The antibody Fv covered a largely helical surface of an Hpt domain-containing protein from Bdellovibrionota, where charged side chains lay beside a hydrophobic patch.

The target sequence was: MQVPVELKIKYLSRRIQDIEKLKVSLDQGDYTLAVKLGHQVKGNAVTFDVPQIAFIGLEIEKAAKKQDKERVKILVEKMESAIANAQSSIHA

The starting heavy chain (HC) and light chain (LC) were: VH: QVHLQQSGAELMKPGASVKISCKASGYTFKIHDLEWVKQRPGHGLEWIGDIIIPPDDPNYNENFKGKATFTADSSSNTAYMQLSSLTSEDSAVYYCARMTKKKKEIDVYWGQGTLVTVSA VL: DIVMTQSPSSLTVTAGEKVTMSCKSSQSLSRRLGLRYYLTWYQQIPGQPPKLLIYWDSTRISGVPDRFTGSGSGTDFTLTINSVQAEDLAVYYCQNYNPIRITFGAGTKLELK

Residues are numbered sequentially along each chain rather than by an antibody scheme, and those without an HC or LC prefix belong to the target. Initially, HC Asp33, HC Glu35, HC Asp50 and HC Asp57 formed salt bridges with a basic cluster of Lys10, Arg14 and Arg15. HC Pro55 rested against Asn44 and Thr47, while LC Arg32 and LC Tyr38 engaged Glu6. All structures and binding changes were computed by modelling each variant, and none was measured. Each round modified the best design so far, termed the working design.

## Round 1

With HC Ile31 to Val, HC Pro54 to Ile, HC Met99 to Leu and LC Ile100 to Leu, engagement was predicted to be impaired. HC Val31 traded Val3 and Thr47 for Leu7, HC Ile54 still only grazed Thr47, and LC Leu100 added Ser13. HC Leu99 lost the methionine's packing against Glu6 and Leu7, which may have outweighed the gains. The starting design was retained.

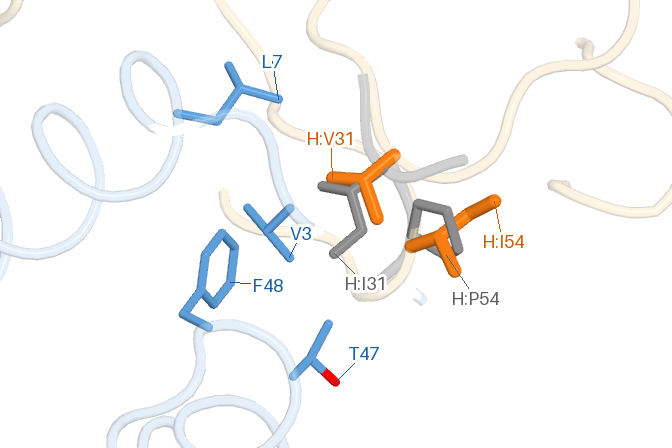
HC Ile31 to Val and HC Pro54 to Ile near Val3, Leu7 and Thr47, with old side chains gray, new ones orange and target residues blue. Here and below, any dashes link polar atoms that lie close in one sampled model; some don't hold up in repeat predictions, and the text doesn't count them.

## Round 2

HC Asp33 to Ala, HC Pro55 to Phe, HC Lys101 to Ile and LC Ile100 to Leu together seemed to help modelled binding greatly. HC Phe55 kept Asn44 and Thr47 and reached Phe48, plausibly because its ring covered more of the hydrophobic patch. LC Leu100 added Ser13 to Arg14 and Gln17. HC Ala33 lay against Lys10, giving up a salt bridge there and contact with Leu7, while HC Ile101 lost a marginal contact with Val5.

The pose shifted, bringing HC Ile31 onto Pro4 and HC Ile52 onto Leu7 and Tyr11, and breaking the salt bridge between LC Arg32 and Glu6. No substitution could be credited alone, and all four entered the working design.

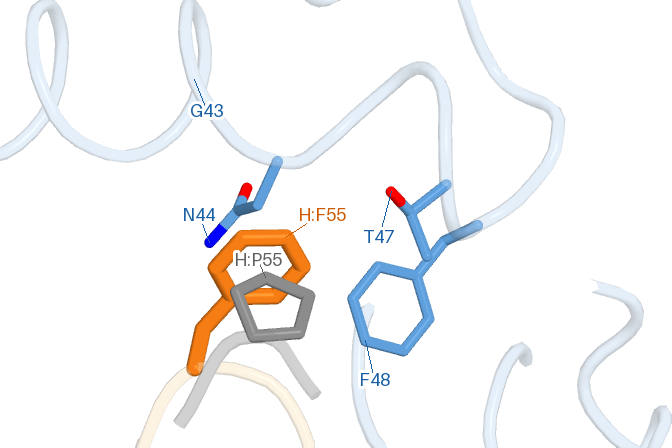
HC Pro55 to Phe beside Asn44, Thr47 and Phe48.

## Round 3

For HC Ile31 to Val with HC Pro58 to Asn, the prediction was sharply reduced binding. The shorter valine kept Pro4 but lost Met1, HC Asn58 skimmed Arg14 as proline had, and HC Thr100 left Glu6. Removing proline may have loosened the loop, but the contacts hardly explained so large a decline. Neither substitution was kept.

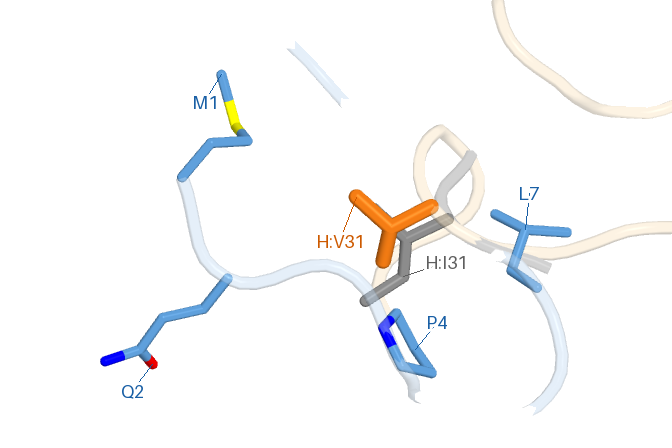
HC Ile31 to Val near Met1, Pro4 and Leu7.

## Round 4

After HC Asp57 to Glu, HC Pro58 to Thr, HC Thr100 to Ile and LC Tyr38 to Leu, predicted affinity worsened greatly. HC Glu57 retained both arginine salt bridges but lost a backbone hydrogen bond to Arg14. HC Thr58 no longer brushed Arg14, and HC Ile52 left Tyr11 and Phe48, suggesting a disturbed CDR-H2 loop. HC Ile100 still met Glu6, and LC position 38 had no stable contact before or after. The set was discarded.

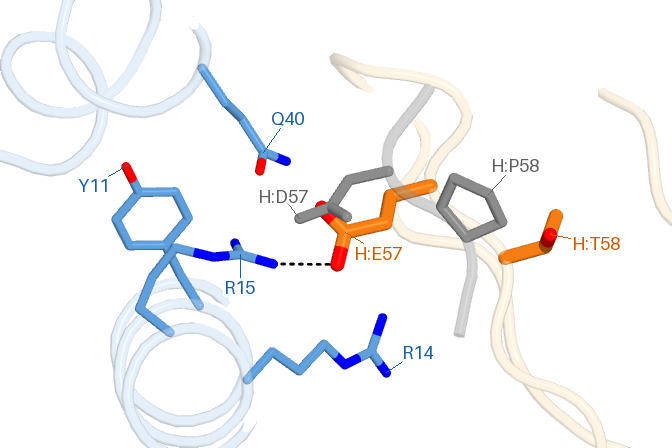
HC Asp57 to Glu and HC Pro58 to Thr beside Arg14 and Arg15.

## Round 5

A binder taking on HC Ile31 to Val and LC Arg31 to Ser was expected to engage far more weakly. Valine preserved the contacts with Met1 and Pro4, and neither residue at LC position 31 touched the target consistently. The contacts thus left the result unexplained, and the working design stood.

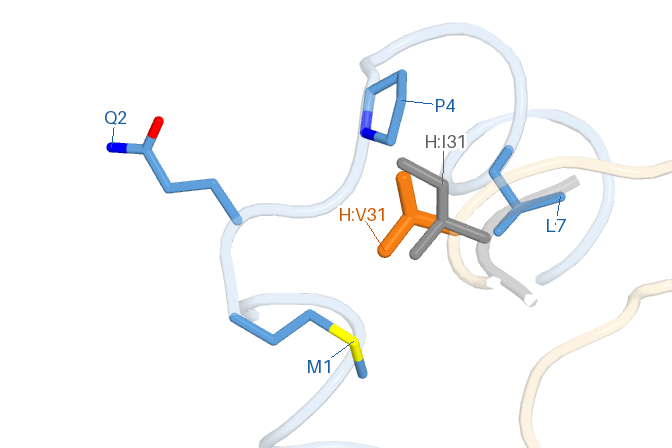
HC Ile31 to Val with Met1, Gln2 and Pro4.

## Round 6

HC Asp50 to Tyr with HC Ile101 to Leu appeared to hurt computed binding severely. The aspartate had bridged Lys10 and Arg14, whereas the isoleucine had no regular partner. The variant could not be placed reliably on the target and was dropped. A bulky, neutral ring replacing an acid between two positive charges was the likelier cause.

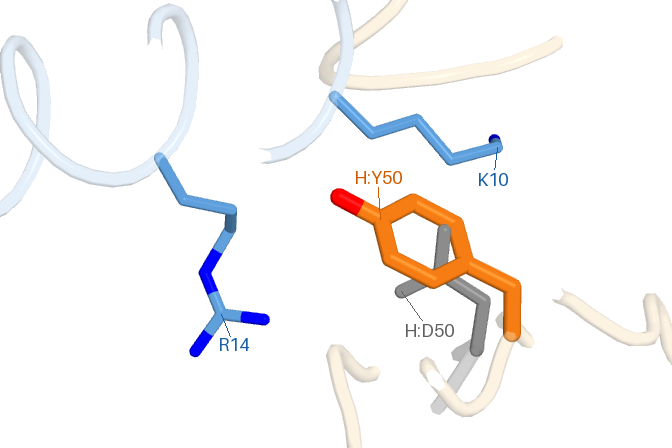
HC Asp50 to Tyr beside Lys10 and Arg14.

## Round 7

The prediction for HC Phe29 to Ser with HC Ile31 to Val was enhanced binding. HC Val31 moved from Met1 and Pro4 to the hydrophobic group of Val3, Leu7 and Phe48. LC Arg32 regained its salt bridge to Glu6, against which LC Tyr38 also packed, although HC Ile52 lost Tyr11 and Phe48 and HC Pro54 lost Leu7.

HC position 29 made no lasting contact in either form. Since the valine had appeared in three poorer variants, serine may have let the loop settle differently, though it was not tested alone. Both substitutions joined the working design.

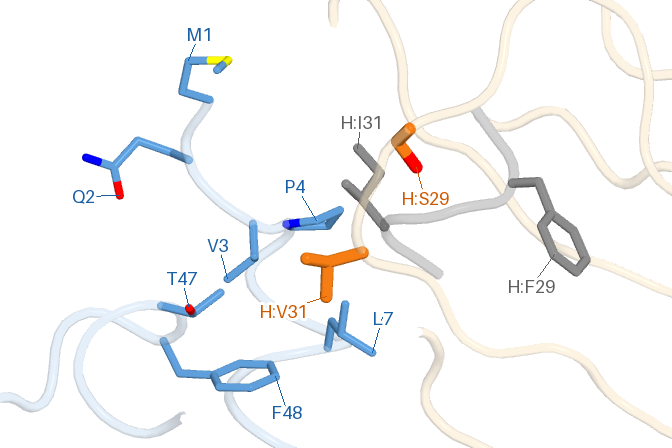
HC Ile31 to Val and HC Phe29 to Ser with Val3, Leu7 and Phe48.

## Round 8

With HC Phe55 to Met, LC Tyr38 to Lys, LC Pro99 to Ser and LC Leu100 to Tyr, computed affinity fell steeply. HC Met55 lost Thr47, LC Lys38 lost the hydrogen bond and packing with Glu6, and LC Tyr100 lost Arg14. A new hydrogen bond from LC Ser99 to Ser13 apparently could not compensate, and nothing was carried forward.

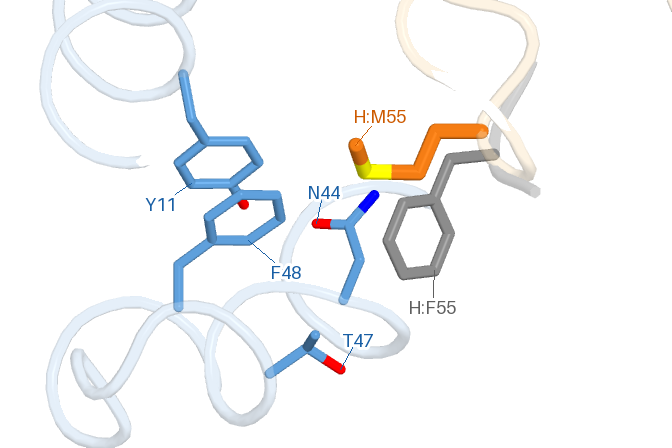
HC Phe55 to Met near Asn44, Thr47 and Phe48.

## Round 9

Introducing HC Phe55 to Leu and LC Tyr97 to Phe was predicted to impair engagement greatly. HC Leu55 exchanged Thr47 for Tyr11, and LC Phe97 lost faint contacts with Glu6 and Lys10. Packing also lapsed between HC Val31 and Phe48 and between LC Tyr38 and Glu6, suggesting that the disturbance spread. The pair was rejected.

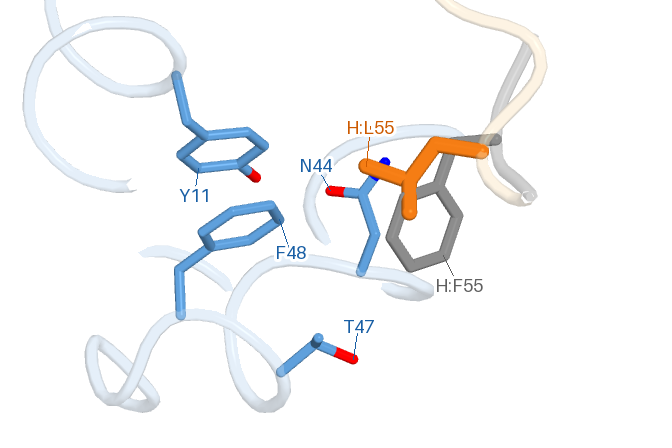
HC Phe55 to Leu among Tyr11, Asn44, Thr47 and Phe48.

## Round 10

HC Asp57 to Gln with LC Arg32 to Lys seemed very harmful to modelled binding. The original residues had formed salt bridges, the aspartate with Arg14 and Arg15 and the arginine with Glu6. Lysine conserved its site's charge whereas glutamine did not, making the lost acid a plausible cause. No dependable pose emerged to check this, and the working design remained.

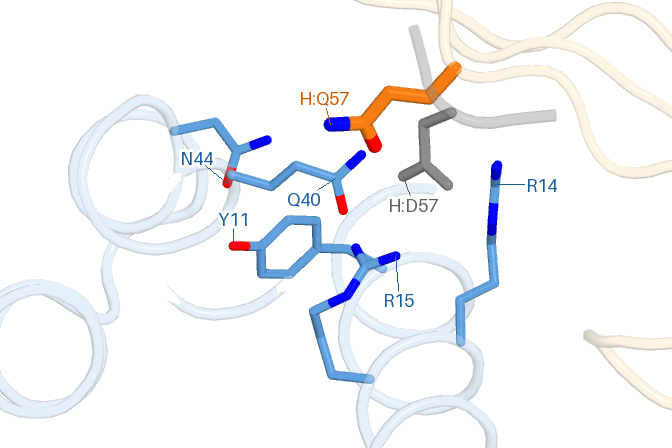
HC Asp57 to Gln with Arg14, Arg15 and Gln40.

## Round 11

For HC Ile51 to Leu, HC Phe55 to Leu, LC Tyr38 to Phe and LC Pro99 to Gly, the prediction was reduced binding. HC Leu55 again traded Thr47 for Tyr11, and HC Leu51 stayed marginal to Arg14. LC Phe38, lacking the hydrogen-bonding hydroxyl, left Glu6 for Ile9. LC Gly99 replaced packing against Ile9 and Ser13 with a backbone hydrogen bond to Ser13. These exchanges apparently cost more than they returned, and none was adopted.

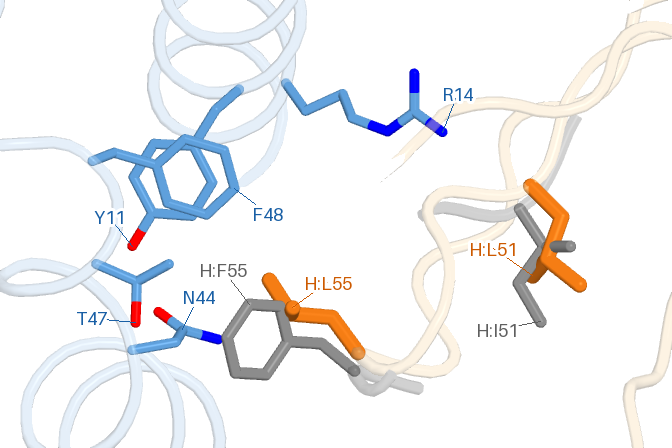
HC Phe55 to Leu and HC Ile51 to Leu with Tyr11, Arg14 and Thr47.

## Round 12

Following HC Asp57 to Glu, LC Arg32 to Asn, LC Leu33 to Ile and LC Tyr97 to Pro, expected affinity was much worse. In a shifted pose, HC Glu57 kept both salt bridges and added a backbone hydrogen bond to Arg14. However, LC Asn32 lost Glu6, LC Ile33 left Ile90, LC Pro97 lacked stable contacts, and LC Tyr38 stopped packing against Glu6. These losses may have outweighed new packing elsewhere, and the variant was set aside.

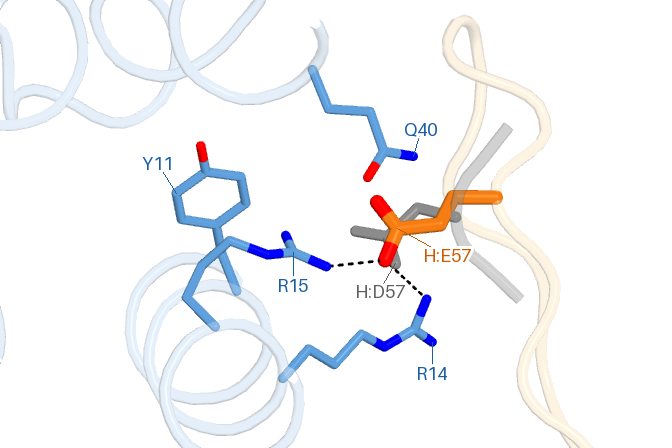
HC Asp57 to Glu near Tyr11, Arg14 and Arg15.

## Round 13

A binder carrying HC Asp57 to Glu and HC Met99 to Leu was predicted to engage much less well. HC Glu57 kept its salt bridges and gained hydrogen bonds to Arg14 and Gln40, while HC Leu99 still met Glu6. The contacts did not account for the decline, and neither substitution was retained.

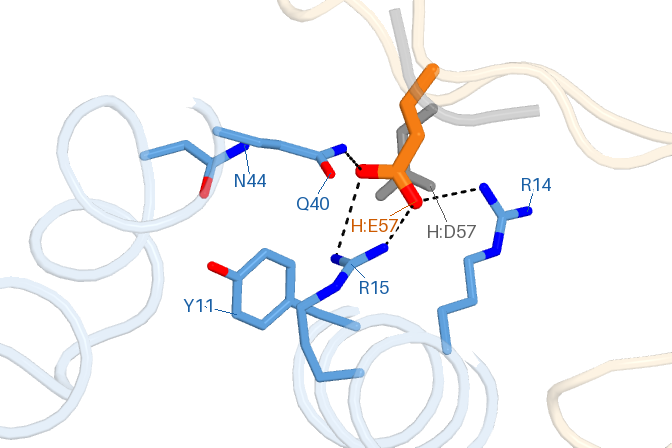
HC Asp57 to Glu beside Arg14, Arg15 and Gln40.

## Round 14

HC Asp50 to Pro, HC Asp57 to Asn, LC Arg32 to His and LC Tyr38 to Phe appeared to damage computed binding heavily. The set removed two acids facing the basic cluster and altered both polar partners of Glu6. Lost charge pairing was a reasonable inference, although no trustworthy pose was obtained. The working design was unchanged.

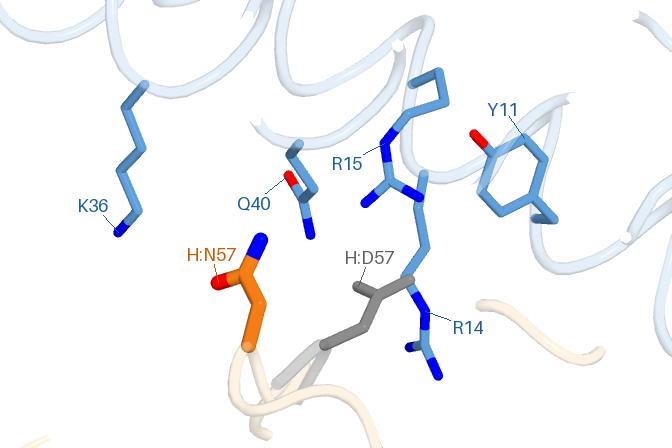
HC Asp57 to Asn near Arg14 and Arg15, with the variant laid onto the earlier design's pose.

## Round 15

The prediction for HC Phe55 to Gly, HC Asp57 to Glu, LC Tyr38 to Leu and LC Ile61 to Ala was greatly reduced binding. Glycine surrendered all the ring's contacts, and LC Leu38 lost Glu6. HC Glu57 exchanged its Arg14 salt bridge for a backbone hydrogen bond and approached the like-charged Asp18. Any of these could have contributed, whereas LC position 61 remained out of contact. The set was not kept.

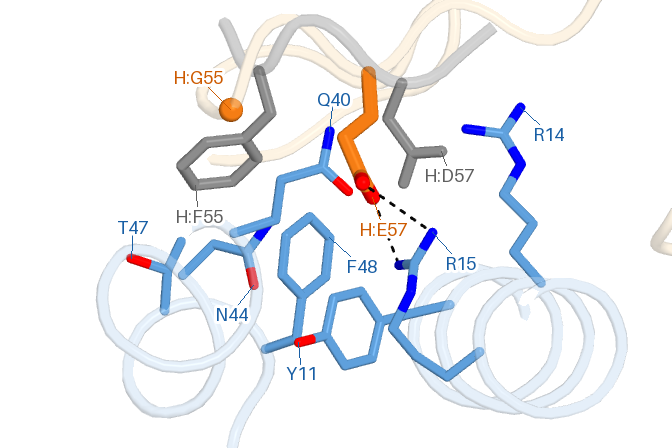
HC Asp57 to Glu and HC Phe55 to Gly with Arg14, Arg15, Asn44 and Phe48.

## What the target favored

The best design came from round 7 and had a confidently modelled interface, with predicted binding far better than at the start. It carried HC Phe29 to Ser, HC Ile31 to Val, HC Asp33 to Ala, HC Pro55 to Phe, HC Lys101 to Ile and LC Ile100 to Leu.

Its sequences were: VH: QVHLQQSGAELMKPGASVKISCKASGYTSKVHALEWVKQRPGHGLEWIGDIIIPFDDPNYNENFKGKATFTADSSSNTAYMQLSSLTSEDSAVYYCARMTIKKKEIDVYWGQGTLVTVSA VL: DIVMTQSPSSLTVTAGEKVTMSCKSSQSLSRRLGLRYYLTWYQQIPGQPPKLLIYWDSTRISGVPDRFTGSGSGTDFTLTINSVQAEDLAVYYCQNYNPLRITFGAGTKLELK

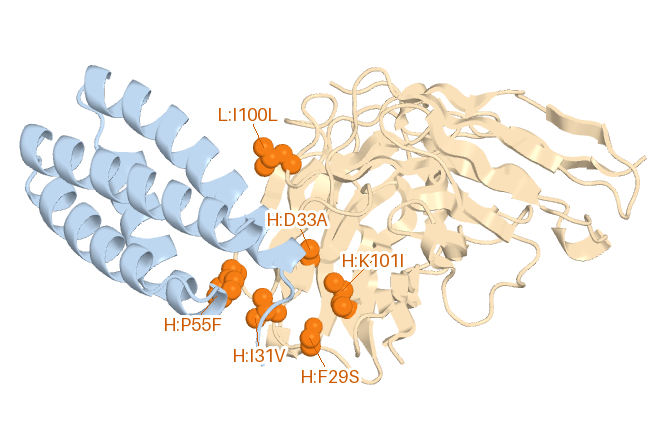
The final complex, with the target pale blue, the binder pale orange and side chains differing from the start as orange spheres.

Because substitutions always came in groups, preferences at single positions remained inferences. The predictions favored acids facing Lys10, Arg14 and Arg15, supplied by HC Glu35, HC Asp50 and HC Asp57, although alanine served at HC position 33. They favored nonpolar packing alongside, with an aromatic HC Phe55 over Asn44, Thr47 and Phe48, HC Ile52 against Leu7, and HC Val31, when accompanied by HC Ser29, on Val3, Leu7 and Phe48. Glu6 was best served by the charge of LC Arg32 and the hydroxyl-bearing ring of LC Tyr38, while LC Pro99 and LC Leu100 covered the helix from Ile9 to Gln17.

The predictions disfavored variants that neutralized HC Asp50 or HC Asp57, removed the HC Phe55 ring, or replaced those partners of Glu6. Conserving charge was no guarantee, since every variant with glutamate at HC position 57 was predicted to bind far more weakly.